# Minibinder variants against ribosomal protein bS18

The target was the bacterial small ribosomal subunit protein bS18.

Target sequence: MRLRPGAQRKPSYLEEHRIDYIDYKDVKLLQRFLTPQGKILPRRLTRLTNIQQRQLTRAVKKARHLAMIPYHTDAEAY

Starting binder sequence: SIVDVVPANLPFYRERGPAVLRKTGAKRDEYLALVREEAIEDGLDPDASVAAHTREYEAYRQAIRAVLAQQ

Predicted structure:
């Protein structure tokens, strides 16, 4: 495996805004890590740590069960 | 608290409140199962966590009902 020289590490949204944890009640925050269809973005796009990505997944699952966000606009649950 | 989400987003709950009540009624056991699983993973008492979240869950639904009753 080869590392590219000069690669720049961009901060995640959490780092830029000094957010310490991912709160499932903060729908606006969660939506920044979702596609327009409501799917969770992969880690390479979120730039979250493994721990943060797991926290994101847990928070989104709870928010979906509480119906705070739609899971998928084309596949609305009854 | 989960309840505070309702006043923070009144337009959403005024429009979608009936659908939210229907979905949360159907998904109650799944939600509480997630709460239990997370408590175990976090080293917390799963029974206490489920009990606390059950109270929060019902209060959330009641807050939505109150919003809908005002219409």

All structures and binding effects described here were predicted by computation, and none was measured.

## 1. I2S/E38Q

In the starting binder, the initial reference, I2 on helix 1 packed against target Y24 and L66. Binder E38 on helix 2 formed salt bridges with target R58 and K62. When I2S/E38Q was modeled, the complex was strongly destabilized, and no reliable pose emerged. Losing a hydrophobic side chain, a negative charge or both may have been responsible.

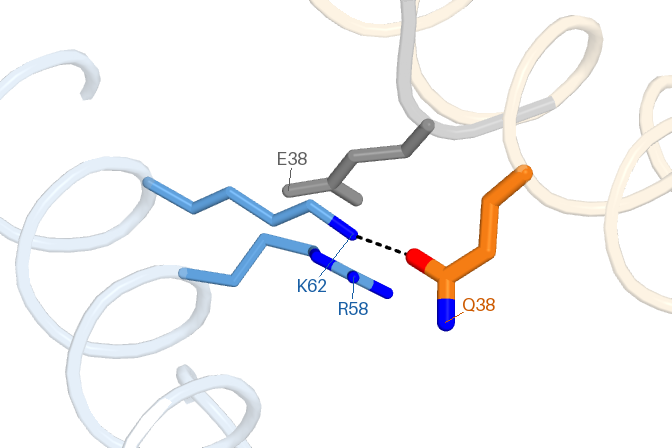
E38Q near target R58 and K62, with the old side chain gray, the new one orange and target residues blue. Throughout, dashed lines are the polar contacts of just the one model drawn; only those that persist from model to model count as bonds in the text.

## 2. V5T/D42S

Binder V5 on helix 1 lay against target K25 and M68, and binder D42 on helix 2 paired with target R58. V5T/D42S rendered the binder less potent in the prediction. T5 kept valine's contacts, but S42 had no lasting partner. Target R58 now paired with binder E41, which released target R54, and no longer with binder E38. A thinner network of salt bridges may explain the decline.

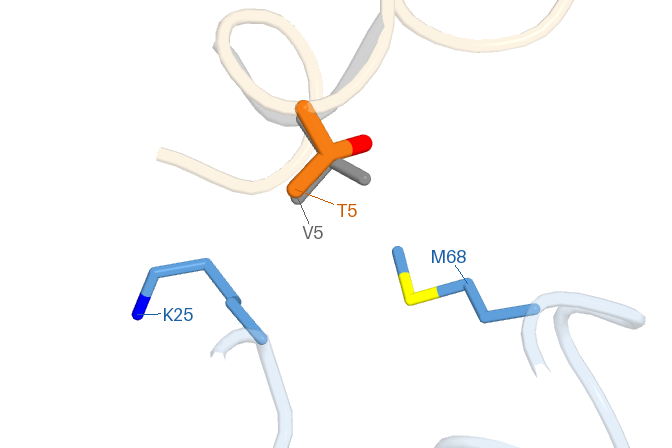
V5T beside target K25 and M68.

## 3. E38D/D42H

Binder E38 and D42, a helical turn apart, both formed salt bridges with target R58. E38D/D42H greatly weakened predicted binding, leaving no dependable pose. Aspartate has a shorter reach than glutamate and histidine lacks a negative charge, so the pair may have served this arginine poorly.

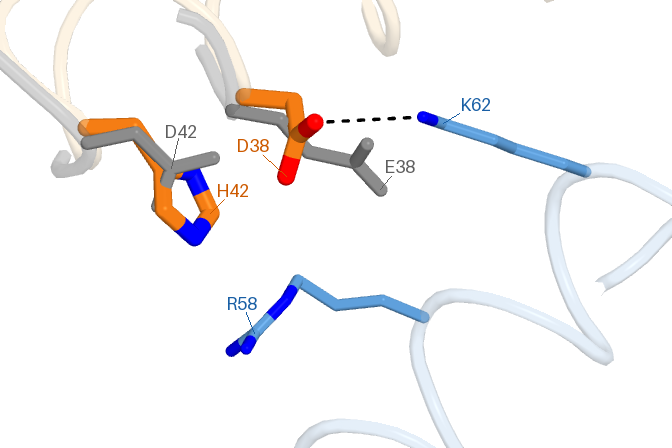
E38D and D42H near target R58 and K62.

## 4. V20L/E30L/E41Y

Along binder helix 2, V20 packed against target A67, E30 grazed target H65, and E41 paired with target R54. The predicted affinity of V20L/E30L/E41Y was far lower than that of the reference, and the binder could not be placed reliably. Leucine may have been too large at position 20, although the simultaneous removal of two acids obscured the cause.

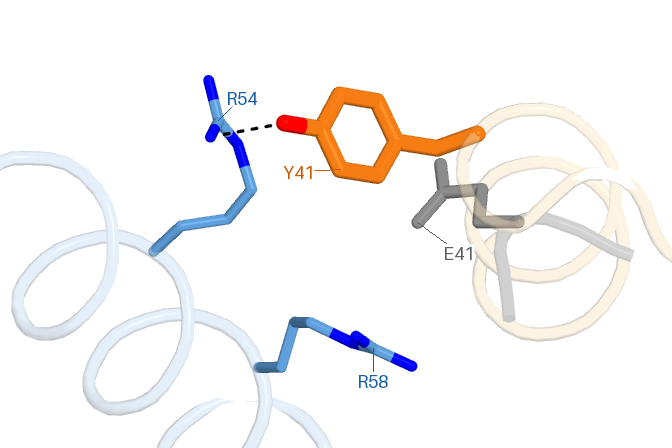
E41Y near target R54 and R58.

## 5. V20Q/L34Y

Binder V20 rested on target A67, while binder L34, further along helix 2, rested on target K61. The V20Q/L34Y variant was predicted to perform far worse than the reference and gave no convincing pose. Both replacements were larger and more polar, which may have disturbed the helix's fit against the target.

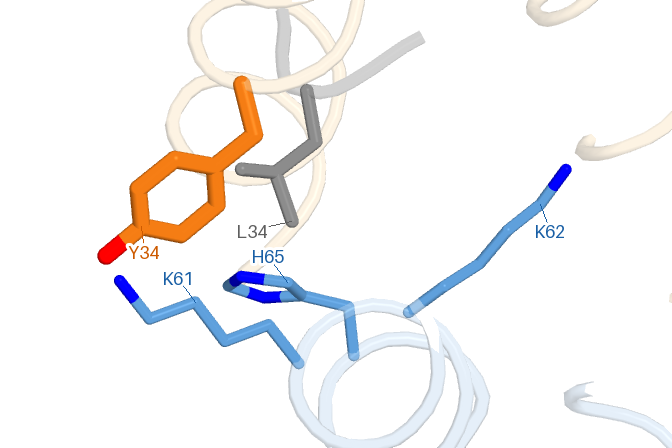
L34Y near target K61, K62 and H65.

## 6. I2V/Y31F/E41K

Binder I2 contacted target Y24 and L66. On binder helix 2, Y31 packed against target K62, H65 and L66, and E41 paired with target R54. The I2V/Y31F/E41K form was predicted to perform better than the reference and replaced it.

Binder V2 shifted to target K25, F31 added target Y24 to its contacts, and K41 only brushed target R58. On binder helix 3, H53 now packed against target Y24, while E56 hydrogen-bonded to it and paired with target K25. Closer seating around this tyrosine plausibly outweighed the salt bridges lost from binder 38 to target R58 and from binder 41 to target R54, though no mutation was tested alone.

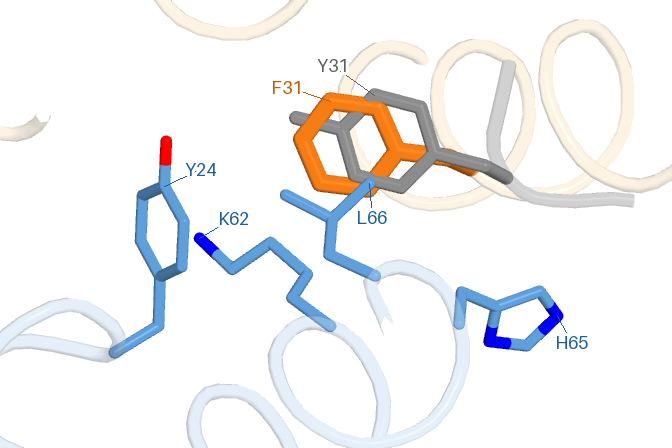
Y31F among target Y24, K62, H65 and L66.

## 7. E30D/E38Q

In the new reference, binder E30 hydrogen-bonded to target H65. Binder E38 packed against target R58 and K62 and formed a salt bridge with the latter. When E30D/E38Q was modeled, the complex was severely destabilized and had no reliable pose. With lysine already at binder position 41, neutralizing E38 may have left too little negative charge facing this basic surface.

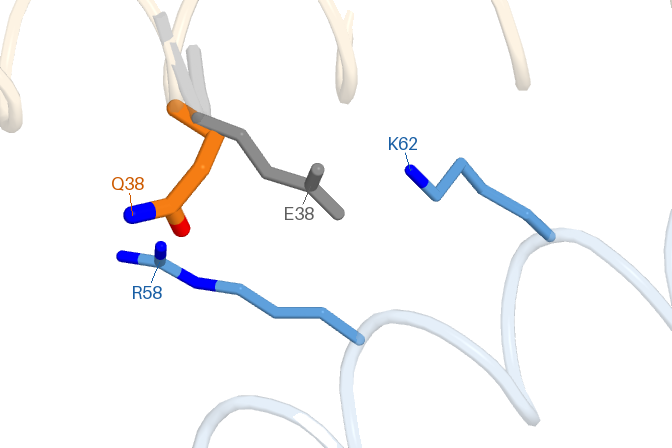
E38Q near target R58 and K62, with the variant laid onto the earlier design's pose.

## 8. E30D/E38Q/Y60I

The same two mutations were joined by one at binder Y60 on helix 3, which packed against target L66 and M68 and hydrogen-bonded to the L66 backbone. E30D/E38Q/Y60I rendered the binder far less potent in the prediction, again without a dependable pose. Isoleucine could not supply that hydrogen bond, but the other two mutations had already fared badly without it, so its own cost was unknown.

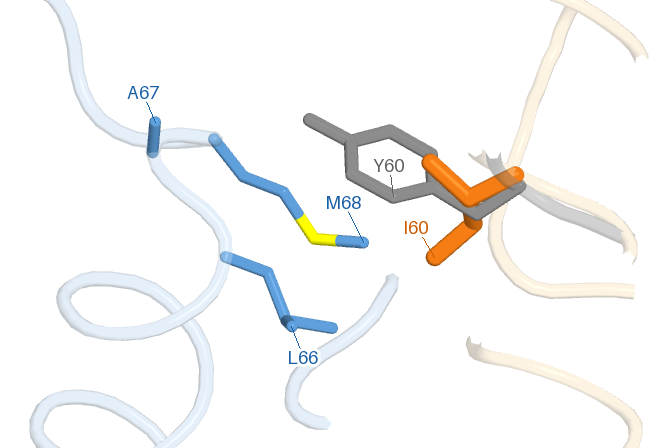
Y60I near target L66, A67 and M68, with the variant laid onto the earlier design's pose.

## 9. F12L/E38W/Y60G

Binder F12 on helix 2 grazed target A67, E38 paired with target K62, and Y60 covered target L66 and M68. F12L/E38W/Y60G sharply weakened predicted binding, and no trustworthy pose was found. Tryptophan put a bulky ring in place of a charge, while glycine removed a side chain and tends to loosen helices. Either could have been enough.

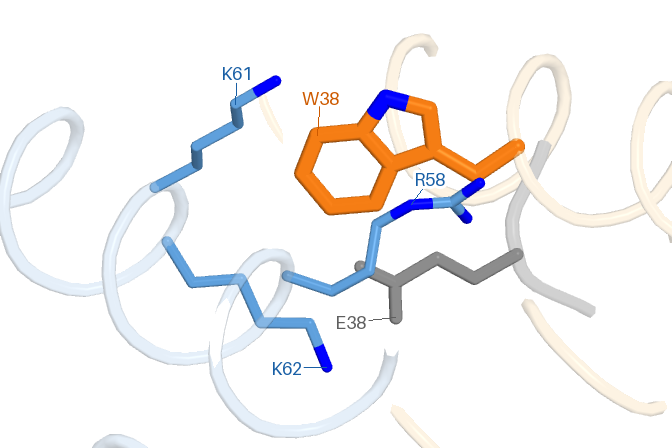
E38W near target R58, K61 and K62.

## 10. A19G/K27R

On binder helix 2, A19 had no persistent target contact and K27 lay against target H65. Predicted affinity for A19G/K27R was lower than for the reference. Binder R27 kept the packing and added a hydrogen bond to the backbone of target R64, while G19 remained out of contact. The contacts did not explain the loss, but glycine may have destabilized the helix.

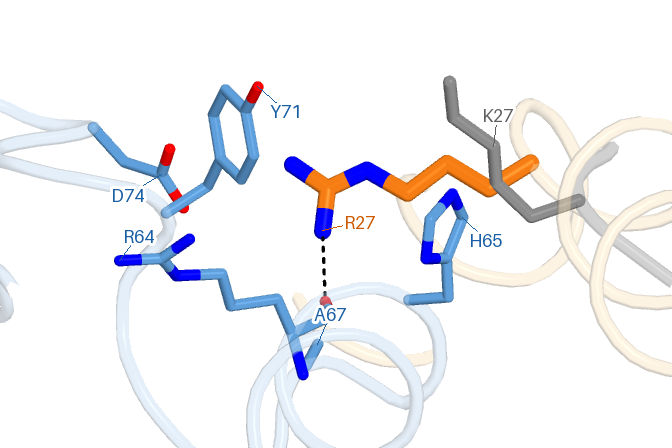
K27R with target R64, H65 and A67 among its neighbors.

## 11. S1A/L34Q/E56A

Binder S1, at the N-terminus, brushed target K25, and L34 packed against target K61 and H65. Binder E56 hydrogen-bonded to target Y24 and paired with target K25. The S1A/L34Q/E56A variant was predicted to perform far worse than the reference, with no settled pose. Removing E56's polar bonds and making position 34 polar were both plausible causes.

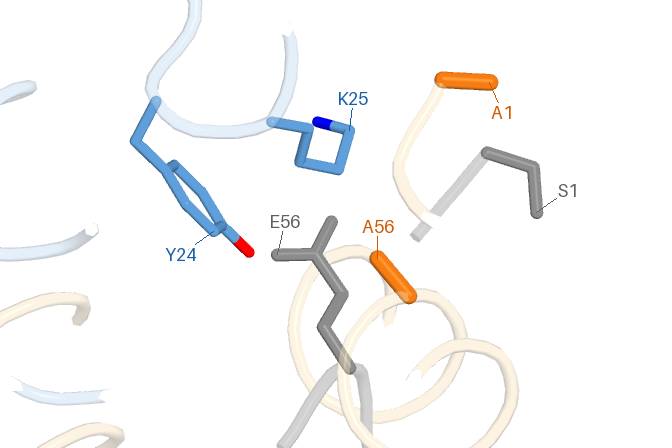
E56A and S1A near target Y24 and K25.

## 12. T24V/E30D

On binder helix 2, T24 packed against target L66 and E30 hydrogen-bonded to target H65. The T24V/E30D form was predicted to perform better and became the reference.

Binder V24 stayed on target L66, D30 only grazed target H65, and F12 gained contact with target P70. Valine resembles threonine with a methyl in place of the hydroxyl, which probably suited the neighboring leucine, although its effect was not isolated. E30D, also present in variants 7 and 8, was evidently tolerable here.

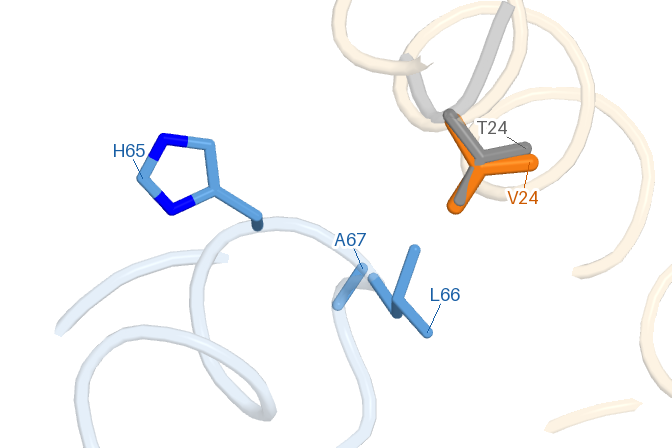
T24V beside target H65, L66 and A67.

## 13. V20T/L34Y

Binder V20 sat against target A67, and L34 against target K61, K62 and H65. When V20T/L34Y was modeled, the complex was markedly destabilized. Binder T20 nearly lost contact with target A67, while Y34 kept leucine's partners. Binder E38 gained a salt bridge with target R58, and H53 a hydrogen bond with target K62. The contacts hardly accounted for so large a drop, though a hydroxyl at position 20 or a ring at 34 may have fitted poorly.

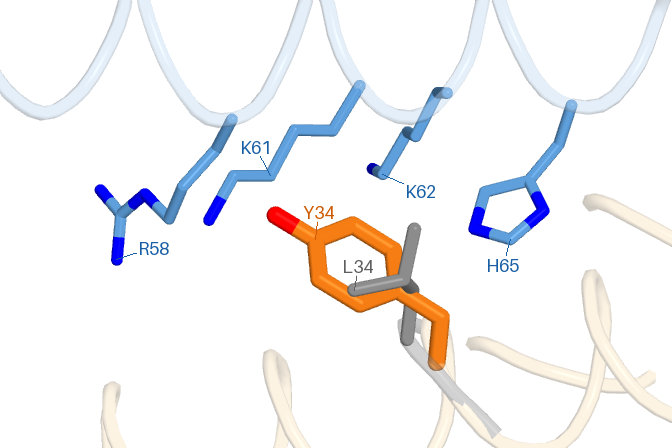
L34Y among target R58, K61, K62 and H65.

## 14. E38Q/K41E

Binder E38 packed against target R58 and paired with target K62, while K41 made only glancing contact with R58. E38Q/K41E, which restored the original residue at 41, rendered the binder more potent in the prediction and became the reference.

Binder Q38 packed against target Q55 and R58 and hydrogen-bonded to R58. Binder E41 formed salt bridges with target R54 and R58, and binder E37 now paired with R58 as D42 let go. Acids at 37 and 41 probably satisfied the arginines well enough to allow a neutral residue at 38. Context seemed to matter, since E38Q had fared badly alongside K41 in variants 7 and 8, and alongside I2S in variant 1 despite E41.

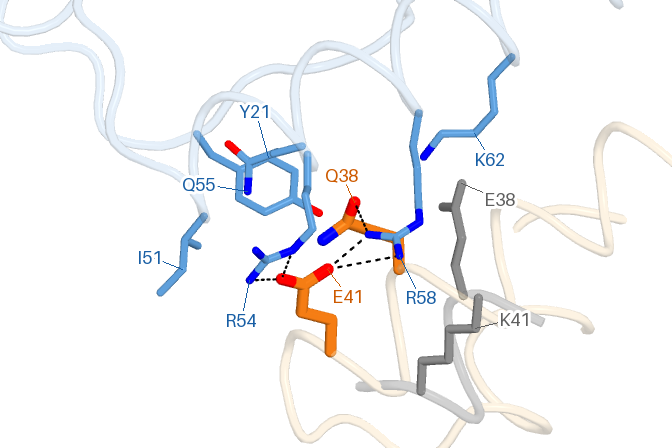
E38Q and K41E with nearby target residues, including R54, Q55, R58 and K62.

## 15. K23R/E37R

On binder helix 2, K23 hydrogen-bonded to the backbone of target R64, and E37 paired with target R58. K23R/E37R weakened predicted binding. Binder R23 only skimmed target R64 and A67, and R37 had no stable partner. Q38 of the binder gained backbone hydrogen bonding with target R58, but this apparently did not offset the lost bonds and a positive charge placed near that arginine.

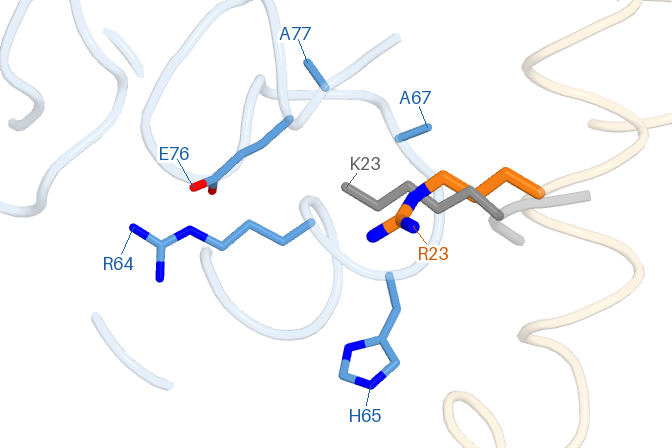
K23R near target R64, H65 and A67.

## 16. V5M/V20D

Binder V5 packed against target M68, and V20 against target A67. Predicted affinity for V5M/V20D was far lower than for the reference. Binder M5 moved to target K25 and V27. Binder D20 stayed on target A67, but K23 lost its hydrogen bond to target R64. Placing a carboxylate against alanine was probably costly, and leaving M68 may have added to the loss.

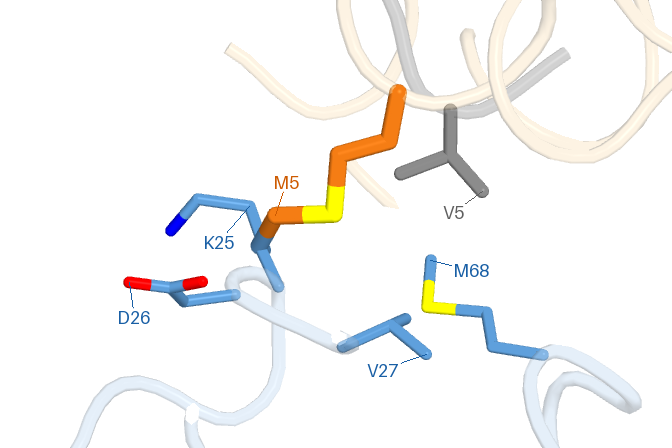
V5M near target K25, V27 and M68.

## 17. R16L/K23N/F31L

On binder helix 2, R16 had no lasting target contact, K23 bonded to the backbone of target R64, and F31 packed against target Y24, K62 and L66. The R16L/K23N/F31L variant was predicted to perform far worse than the reference and gave no reliable pose. Asparagine may have been too short to replace lysine, and leucine too small to replace the ring.

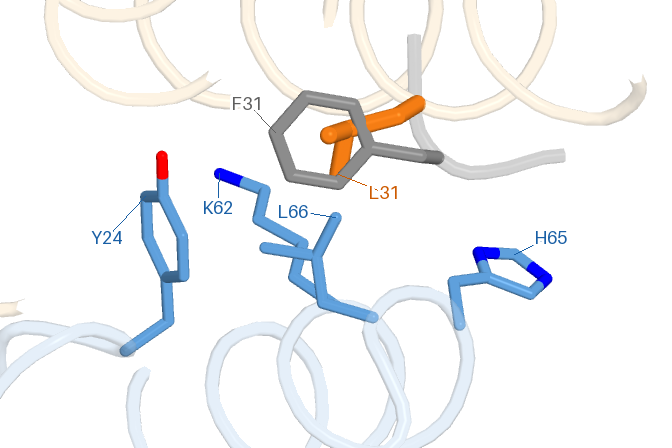
F31L near target Y24, K62, H65 and L66.

## Final design

Variant 14 was the best design overall, with a confidently modeled interface and far better predicted binding than the start. It carried I2V/T24V/E30D/Y31F/E38Q.

Final binder sequence: SVVDVVPANLPFYRERGPAVLRKVGAKRDDFLALVREQAIEDGLDPDASVAAHTREYEAYRQAIRAVLAQQ

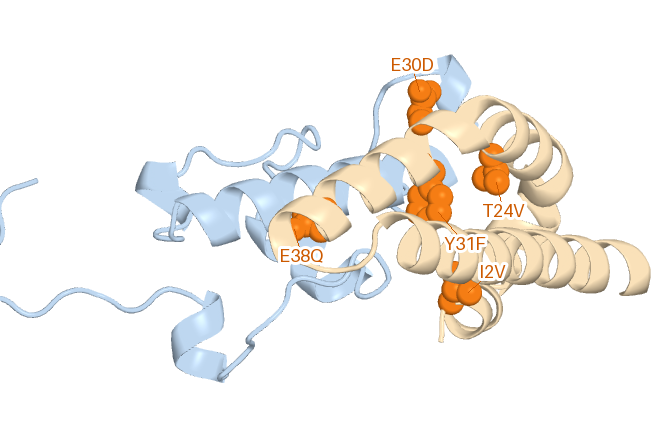
The final complex, with the target pale blue, the binder pale orange and side chains that differ from the start as orange spheres.

## What the predictions favored

The predictions favored hydrophobic packing around target Y24, L66, A67 and M68, supplied by small nonpolar residues at binder positions 5, 20 and 24 and aromatic rings at 31, 57 and 60. Binder L34 lay against target K61 and K62. Polar anchors surrounded this patch: binder E56 reached target Y24 and K25, while binder K23 and Y60 bonded to the target backbone.

At target R54 and R58, the favored arrangement was glutamate at binder 37 and 41, with glutamine hydrogen-bonding from 38.

Because mutations always came in groups, the cautions were tentative. The predictions disfavored variants that replaced binder V20 or L34 with larger or more polar residues, changed K23, removed the rings at 31 or 60, or put glycine in a helix. Giving up acids near the target's arginines was also usually unfavorable, unless contacts improved elsewhere.